Interviewer: How does an antibody grip a site where exposed glutamates and basic side chains surround a small proline and leucine patch? The target is an anti-sigma factor antagonist from Bacillales.

Target sequence: MQIYQRSRVTILDIKSEVTIKNSDLFRTTMQRLLNHPSLHLILNLEHVTYLNSSALGIIADIAIKAKEAEKELVITGIQSPMNEIFEVVKFDTFMKIFSTAEEAIDYFEQH

Starting Fv: VH: QVQLVQSGAEVKKPGASVKVSCKAFGYTFTDHNIHWVRQAPGQGLEWVGWIAAFSGETNYAQKFQGRVTMTRDTSISTAYMELSRLRSDDTAVYYCARFKGFPSVKDIWGQGTMVTVSS VL: DIQMTQSPSSVSASVGDRVTIACRASESISYYLNWYQQRPGKAPQLLIYAADYLESGVPSRFSGSGSGTDFTLTINSLQPEDFATYYCQQRSGNKRTFGGGTKLEIK

Here is the predicted structure of the unmutated complex.
């Protein structure tokens, strides 16, 4: 899990699946992303093949907290079949989802 | 139309408390924070704090910690700021505001509420 | 809390002049700095956000620059409506802090 900046956007790259083994690390790293001074935050899932239900809950909680901190957190790079889970649980009701990090960066630069 | 409408002017004595209200119109109140900013006559802007309309979570400038309480009533889309143990240097116009968030939310400010503290 | 220092506290200028106003943070705020204009008797209005983005409807004679701790608002070719007080505001983290203001007066 790696946090870095491109332009004015701070990106968390998840390198692989999130499981019980690394769930605490994922929670801590998501909190670091939220607390970064950047107002434009990306959770990039392009390399992620699996997220457990705990990870989905962490993402939802951090998205709510980002909104209250007056920041924007978006998700990028969701691959099949994981994209269907995000659609079923209606994550788009409280955050934007883009196909690529480049699309999200373009979105933030227009706003 | 989006606007914030504040309660009317108040005159208070030192040691009293004041509670200013801020009613939101034209947007989903629970989607945004309400900030409070004051301005003493002829002076600059001073941020007091914010309340998250959704959760009720608050954040105060250190200067006001222990004297300010921010609340809201989501059923009437109204935020409140109460300042206690007033002193003469609390005399100011108090604004509520919804600050620009990303991406497209505009700054909206209330009309201001004059609070005068005099003996 | 982060402290914001504005300079100058006031400036006199003529219509058509170029004016520069400075703002300094007590610690790095990256580019999370806003500029506000306040006309007498009015609530403040956002001019510039994220150091250098113009808010919708703001004339292009306004520009912002800087990052980290040092920031600048520039007004090119002053107009009569630009005589007002200008405030910077930091928004790094979860608090806000205004600078002390710069009053721009007609010479």
């Amino acid at each position: 899990m790696q946090i870095y900046q491109r332009s004015r956007v701070t990106i968390l790259d998840i390198k692989s699946e999130v499981t019980i083994k690394n769930s605490d690390l994922f929670r801590t790293t998501m909190q670091r992303l939220l607390n970064h001074p950047s107002l434009h935050l990306i959770l990039n899932l392009e390399h992620v093949t699996y997220l457990n239900s705990s990870a989905l809950g962490i993402i939802a909680d951090i998205a709510i907290k980002a909104k209250e901190a007056e920041k924007e957190l978006v998700i990028t790079g969701i691959q099949s079949p994981m994209n269907e889970i995000f659609e079923v649980v209606k994550f788009d009701t409280f955050m934007k989802i883009f196909s690529t990090a480049e699309e999200a960066i373009d979105y933030f630069e227009q706003h | 139309q989006v606007q914030l409408v504040q309660s009317g002017a108040e005159v208070k004595k030192p040691g009293a408390s004041v509670k200013v209200s801020c009613k939101a119109f034209g947007y989903t109140f629970t989607d945004h924070n309400i900030h409070w900013v004051r301005q003493a006559p002829g002076q600059g802007l001073e941020w007091v704090g914010w309340i998250a309309a959704f959760s009720g979570e608050t954040n105060y400038a250190q200067k006001f910690q222990g004297r300010v309480t921010m609340t809201r009533d989501t059923s009437i889309s109204t935020a409140y700021m109460e300042l206690s143990r007033l002193r003469s240097d609390d005399t100011a116009v108090y604004y509520c505001a919804r600050f620009k968030g990303f991406p497209s939310v505009k700054d909206i400010w209330g009309q201001g509420t004059m609070v005068t503290v005099s003996s | 809390d982060i402290q914001m220092t504005q300079s100058p506290s006031s400036v006199s200028a003529s219509v058509g002049d170029r004016v520069t106003i400075a703002c300094r943070a007590s610690e790095s705020i990256s580019y999370y700095l806003n500029w506000y204009q306040q006309r007498p008797g009015k609530a403040p209005q956002l001019l510039i956000y994220a150091a250098d983005y113009l808010e919708s409807g703001v004339p292009s004679r306004f520009s912002g620059s800087g990052s980290g701790t040092d920031f600048t608002l520039t007004i090119n070719s002053l107009q009569p409506e630009d005589f007002a007080t200008y405030y910077c505001q930091q928004r790094s983290g979860n608090k806000r802090t205004f600078g002390g203001g710069t009053k721009l007066e007609i010479k």

Designer: Its loops have to suit charged and nonpolar surfaces at once. Every structure and outcome here is computed, with nothing measured. Numbering is sequential along each chain; binder residues are marked VH or VL, and the rest are the target's.

Interviewer: The first step takes VH Glu57, beside Glu68, to Arg, and VH Ser104, with no stable contact, to Tyr. Does binding get better or worse?

Designer: Better, the prediction says, and both enter the working design. VH Arg57 replaces a like-charge pairing with a salt bridge to Glu68, while VH Tyr104 hydrogen-bonds to Glu72 and rests on His111. Either could explain the gain.

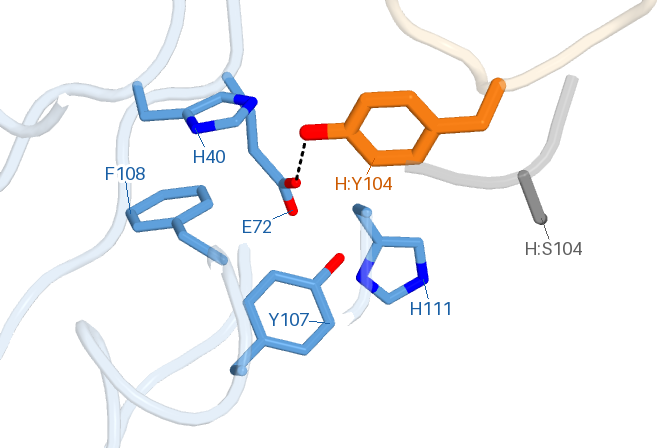
VH Ser104 (gray) to Tyr (orange), with target His40, Glu72 and His111 in blue. Each close-up shows one of several predicted models, with close polar atoms joined by dashes; the description keeps to bonds found in a majority of the models.

Interviewer: What is your verdict on VL Ser92 to Met, where the serine grazes Pro37?

Designer: A predicted hindrance, so serine stays. Methionine lies against Pro37, and that added contact doesn't explain the loss.

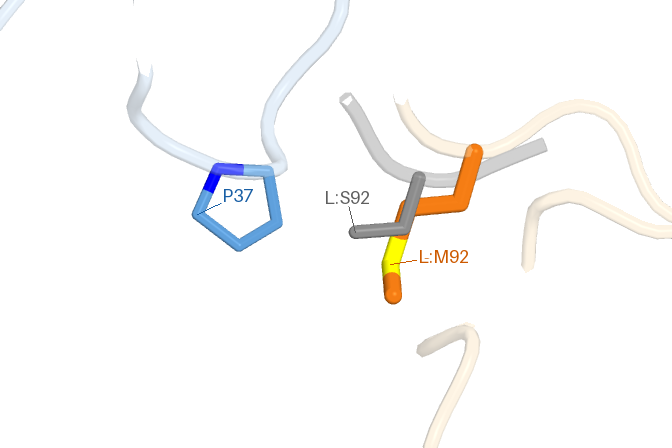
VL Ser92 to Met, with target Pro37.

Interviewer: VL Ser30 also skims Pro37. Does VL Ser30 to Tyr retain less affinity than the working design?

Designer: Yes, less is predicted, and it is dropped. The ring covers Pro37, so simply adding contact there seems insufficient.

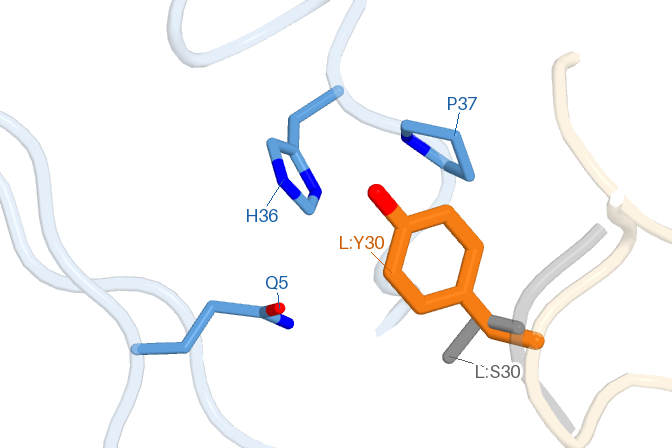
VL Ser30 to Tyr, with target Gln5, His36 and Pro37.

Interviewer: Take VH Arg57, Glu68's salt-bridge partner, to Tyr, and VL Ser92, near Pro37, to Trp. Is affinity intact?

Designer: No, predicted affinity drops sharply, and no reliable binding arrangement emerges. Losing the charge pair or adding bulk could be responsible.

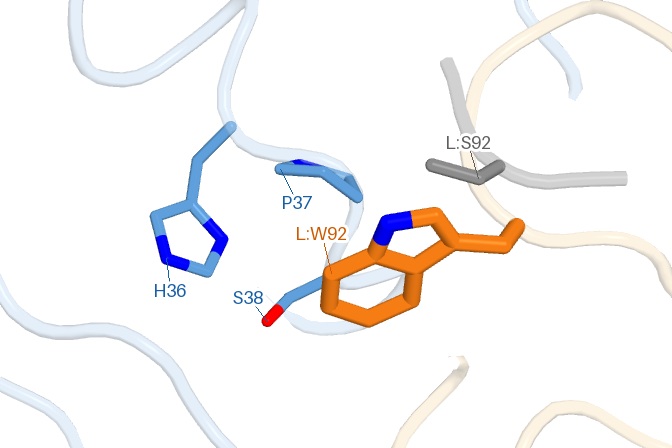
VL Ser92 to Trp, with target His36, Pro37 and Ser38.

Interviewer: VH His35 hydrogen-bonds to Glu70, and VL Gly93 brushes Pro37, Ala69 and Lys71. Is VH His35 to Arg with VL Gly93 to Tyr a stronger or weaker candidate?

Designer: Far weaker, as modelled, with no trustworthy complex to inspect. Both substitutions enlarge a side chain, so crowding is plausible.

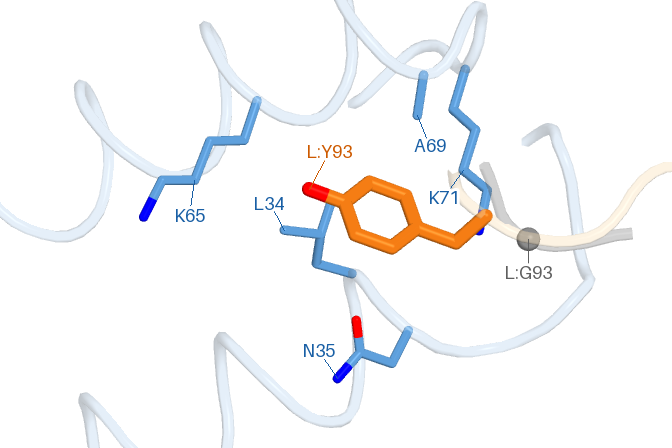
VL Gly93 to Tyr, with target Ala69 and Lys71.

Interviewer: VH Ser55 hydrogen-bonds to Glu68; VH Phe102 bonds backbone to backbone with Glu70 and contacts Lys71 and Glu72. Does binding get worse or better with VH Ser55 to Lys and VH Phe102 to Ile?

Designer: Predicted to be worse. Isoleucine meets Leu39, Lys71 and Glu72, but lysine hardly reaches Ile64 and Glu68. Both hydrogen bonds disappear without a new salt bridge, which may be the cost.

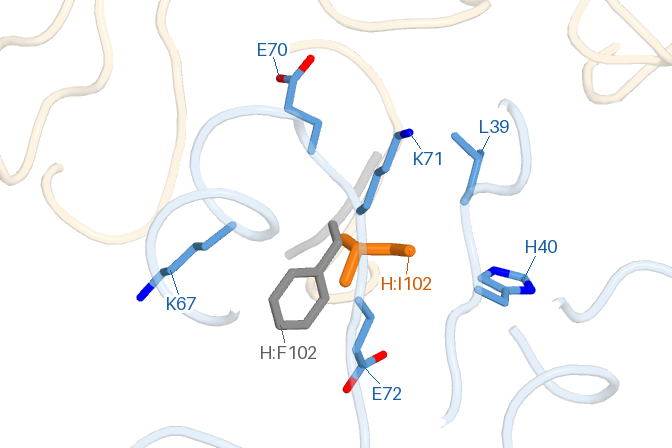
VH Phe102 to Ile, with target Leu39, Glu70, Lys71 and Glu72.

Interviewer: Next, VH Ala52, which sits against Glu68, goes to Lys, and VL Ser92, at Pro37's edge, to Val. Help or hindrance?

Designer: A large predicted hindrance, leaving the Fv's placement uncertain. Lysine's charge suits glutamate, but it may not fit where alanine does; valine could also contribute.

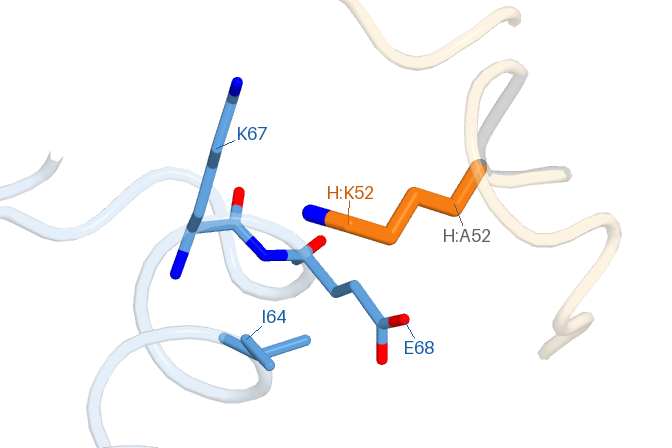
VH Ala52 to Lys, overlaid on the earlier design's pose, with target Ile64, Lys67 and Glu68.

Interviewer: Does VL Ser30 to Trp, replacing that light touch on Pro37, retain less affinity?

Designer: No, it is predicted to hold more, and joins the working design. The indole spans Gln5, His36 and Ser38, a broader surface than tyrosine covers, which may explain the difference. VH Phe102 also shifts from Glu72 toward His40, Tyr107 and Phe108.

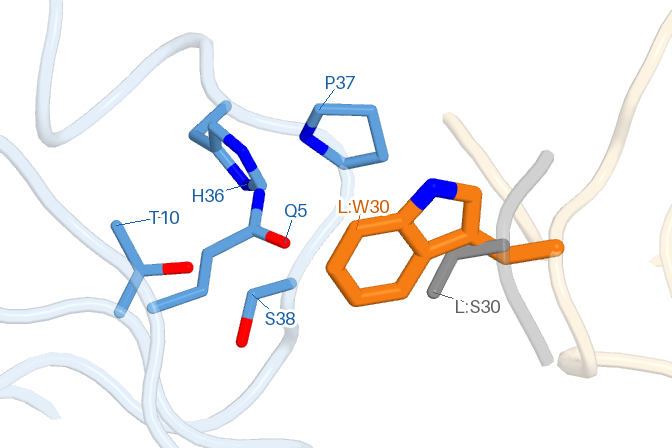
VL Ser30 to Trp, with target Gln5, His36 and Ser38.

Interviewer: VH Phe102 now contacts His40, Tyr107, Phe108 and Gln110, while VL Asn94 just reaches Ala69. Do VH Phe102 to Ala and VL Asn94 to Ser leave affinity intact?

Designer: No, computed affinity drops. Alanine only grazes Glu72, and serine finds no lasting partner. Lost packing is a likely cause, though the substitutions aren't separated.

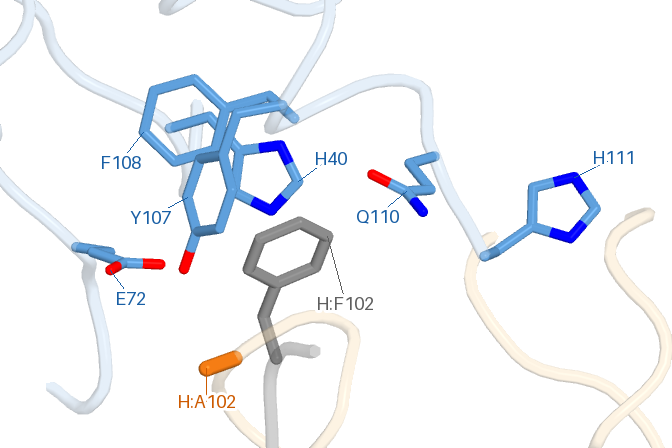
VH Phe102 to Ala, with target His40, Glu72, Tyr107 and Phe108.

Interviewer: Suppose that same VH Phe102 goes to Tyr, and VL Trp30, on Gln5, His36 and Ser38, returns to Ser. Stronger or weaker?

Designer: Far weaker in the prediction. Tyrosine meets His40 and His111 but not Tyr107 or Phe108, and serine holds nothing steadily. Thinning two patches at once may be too much.

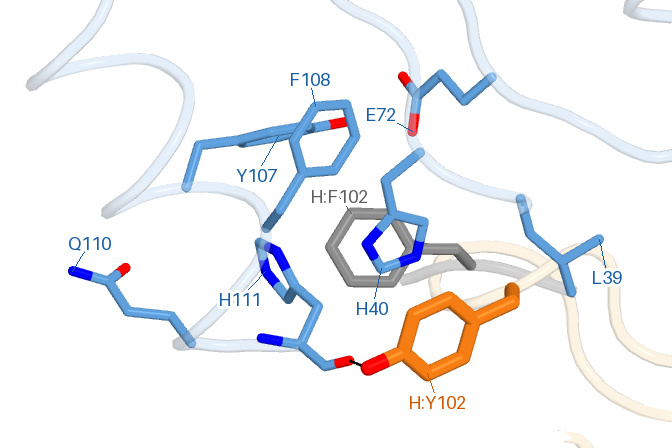
VH Phe102 to Tyr, with target His40, Tyr107, Phe108 and His111.

Interviewer: VH Phe54 has only glancing contact with Lys67. With VH Phe54 to Ile, does the hold on the target improve or worsen?

Designer: It gets much worse, as computed, so phenylalanine stays. Isoleucine has no stable contact, and VH His35 loses its packing against Glu70. Direct contacts hardly explain so large a loss; perhaps the ring supports the loop's shape.

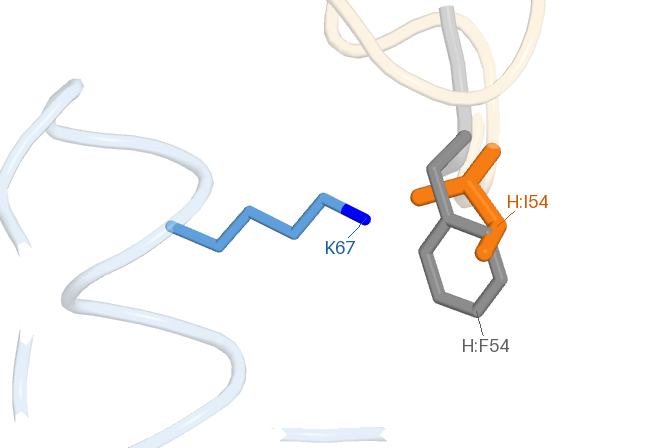
VH Phe54 to Ile, with target Lys67.

Interviewer: VL Tyr32 covers Pro37, Ser38 and Leu39 and hydrogen-bonds to Leu39's backbone. What is your verdict on VL Tyr32 to Leu, with VH Phe102, still on its aromatic patch, to Pro?

Designer: A predicted help, and both are carried forward. Proline fits against Leu39, Glu70, Lys71 and Glu72, leucine keeps Pro37 and Leu39, and VH Tyr104 gains a hydrogen bond to His40 plus contact with His40 and His111. Proline may steady the loop while leucine suits the nonpolar patch, but neither earns sole credit.

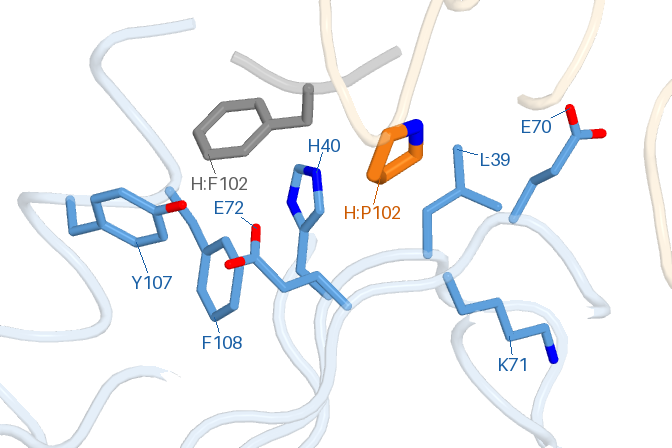
VH Phe102 to Pro, with target Leu39, Glu70, Lys71 and Glu72.

Interviewer: VH Ser55, bonded to Glu68, goes to Thr, and VH Gly101, just touching Glu70, to Ser. Is less affinity retained?

Designer: No, about the same is expected, and neither is kept. Threonine preserves the hydrogen bond and serine leans on Glu70, but VH Trp50 loses Glu68, possibly offsetting the gains.

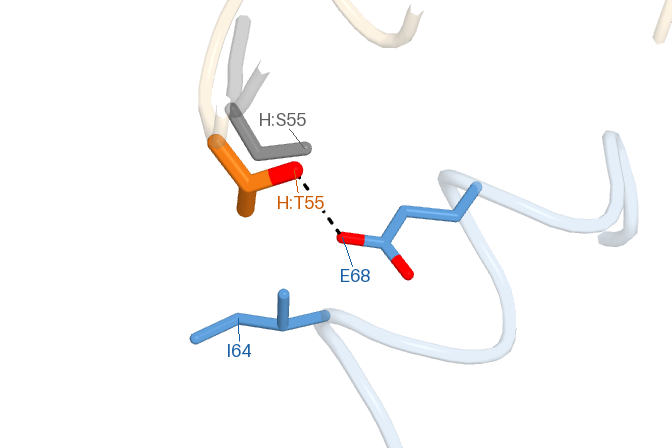
VH Ser55 to Thr, with target Ile64 and Glu68.

Interviewer: VL Trp30 now spans Gln5, Arg8, His36, Pro37 and Ser38. Does VL Trp30 to Ser alone leave affinity intact?

Designer: Yes, predicted affinity is about level, though tryptophan stays. Serine hydrogen-bonds to Pro37's backbone, while VL Tyr31 gains Ser38 and Leu39, including a backbone hydrogen bond. That may compensate for the indole in this setting.

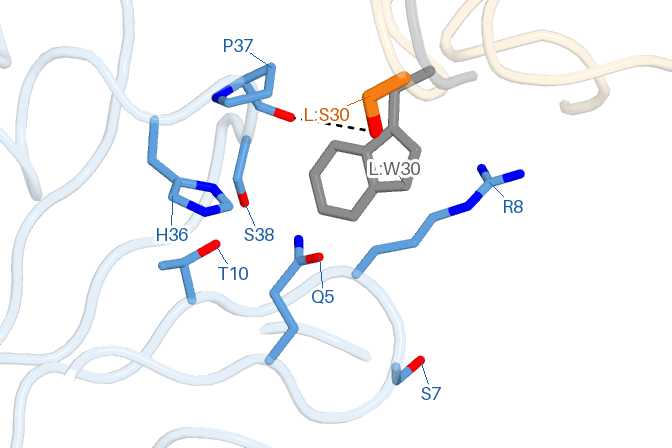
VL Trp30 to Ser, with target Gln5, Arg8, His36, Pro37 and Ser38.

Interviewer: Consider VH Gly101, grazing Glu70, to Ser, with VL Ser92, now without a steady partner, to Met. Stronger or weaker?

Designer: Neither; it is modelled as equivalent and isn't adopted. Serine meets Glu70 and methionine Pro37, while VH Trp50 again leaves Glu68, so the changes may cancel.

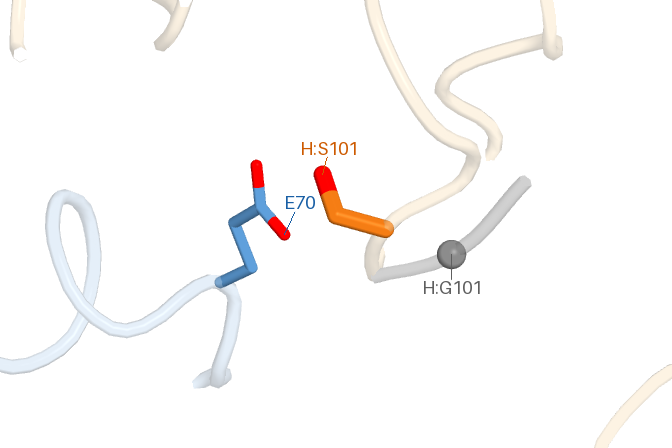
VH Gly101 to Ser, with target Glu70.

Interviewer: Which design comes out best overall?

Designer: The one with VH Arg57, VH Pro102, VH Tyr104, VL Trp30 and VL Leu32. Its interface is confidently modelled, and its predicted binding is far better than the start's.

Final Fv: VH: QVQLVQSGAEVKKPGASVKVSCKAFGYTFTDHNIHWVRQAPGQGLEWVGWIAAFSGRTNYAQKFQGRVTMTRDTSISTAYMELSRLRSDDTAVYYCARFKGPPYVKDIWGQGTMVTVSS VL: DIQMTQSPSSVSASVGDRVTIACRASESIWYLLNWYQQRPGKAPQLLIYAADYLESGVPSRFSGSGSGTDFTLTINSLQPEDFATYYCQQRSGNKRTFGGGTKLEIK

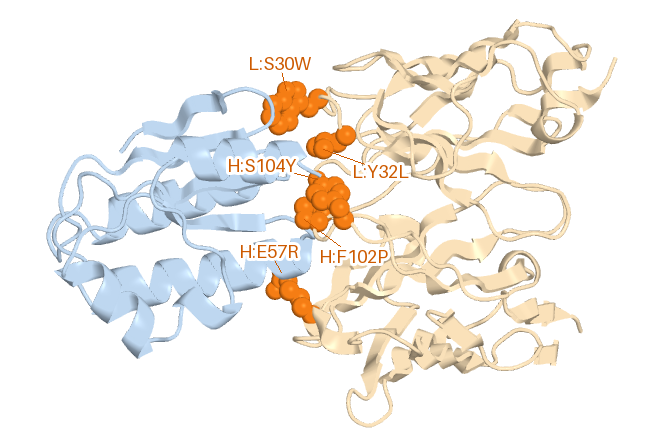
The final complex, with the target pale blue, the binder pale orange and side chains that differ from the start as orange spheres.

Interviewer: So what does this target want from a binder?

Designer: The predictions favor complementary partners for its charges: VH Arg57 and a small hydroxyl at VH position 55 for Glu68, VH His35 and VL Arg96 for Glu70, and VL Asp52 for Arg8. They favor compact, nonpolar VH Pro102 and VL Leu32 together around Leu39, with aromatic VH Tyr104 against His40 and His111. VL Trp30 helps in one setting, but serine matches it once that proline and leucine are present.

They also favor keeping VH Phe54, despite its scant contact. They discourage an acid facing Glu68 and offer no reward for bulk at VL position 92. Long cations at VH positions 35, 52 and 55 and a ring at VL position 93 look risky too, although each appears only alongside another substitution.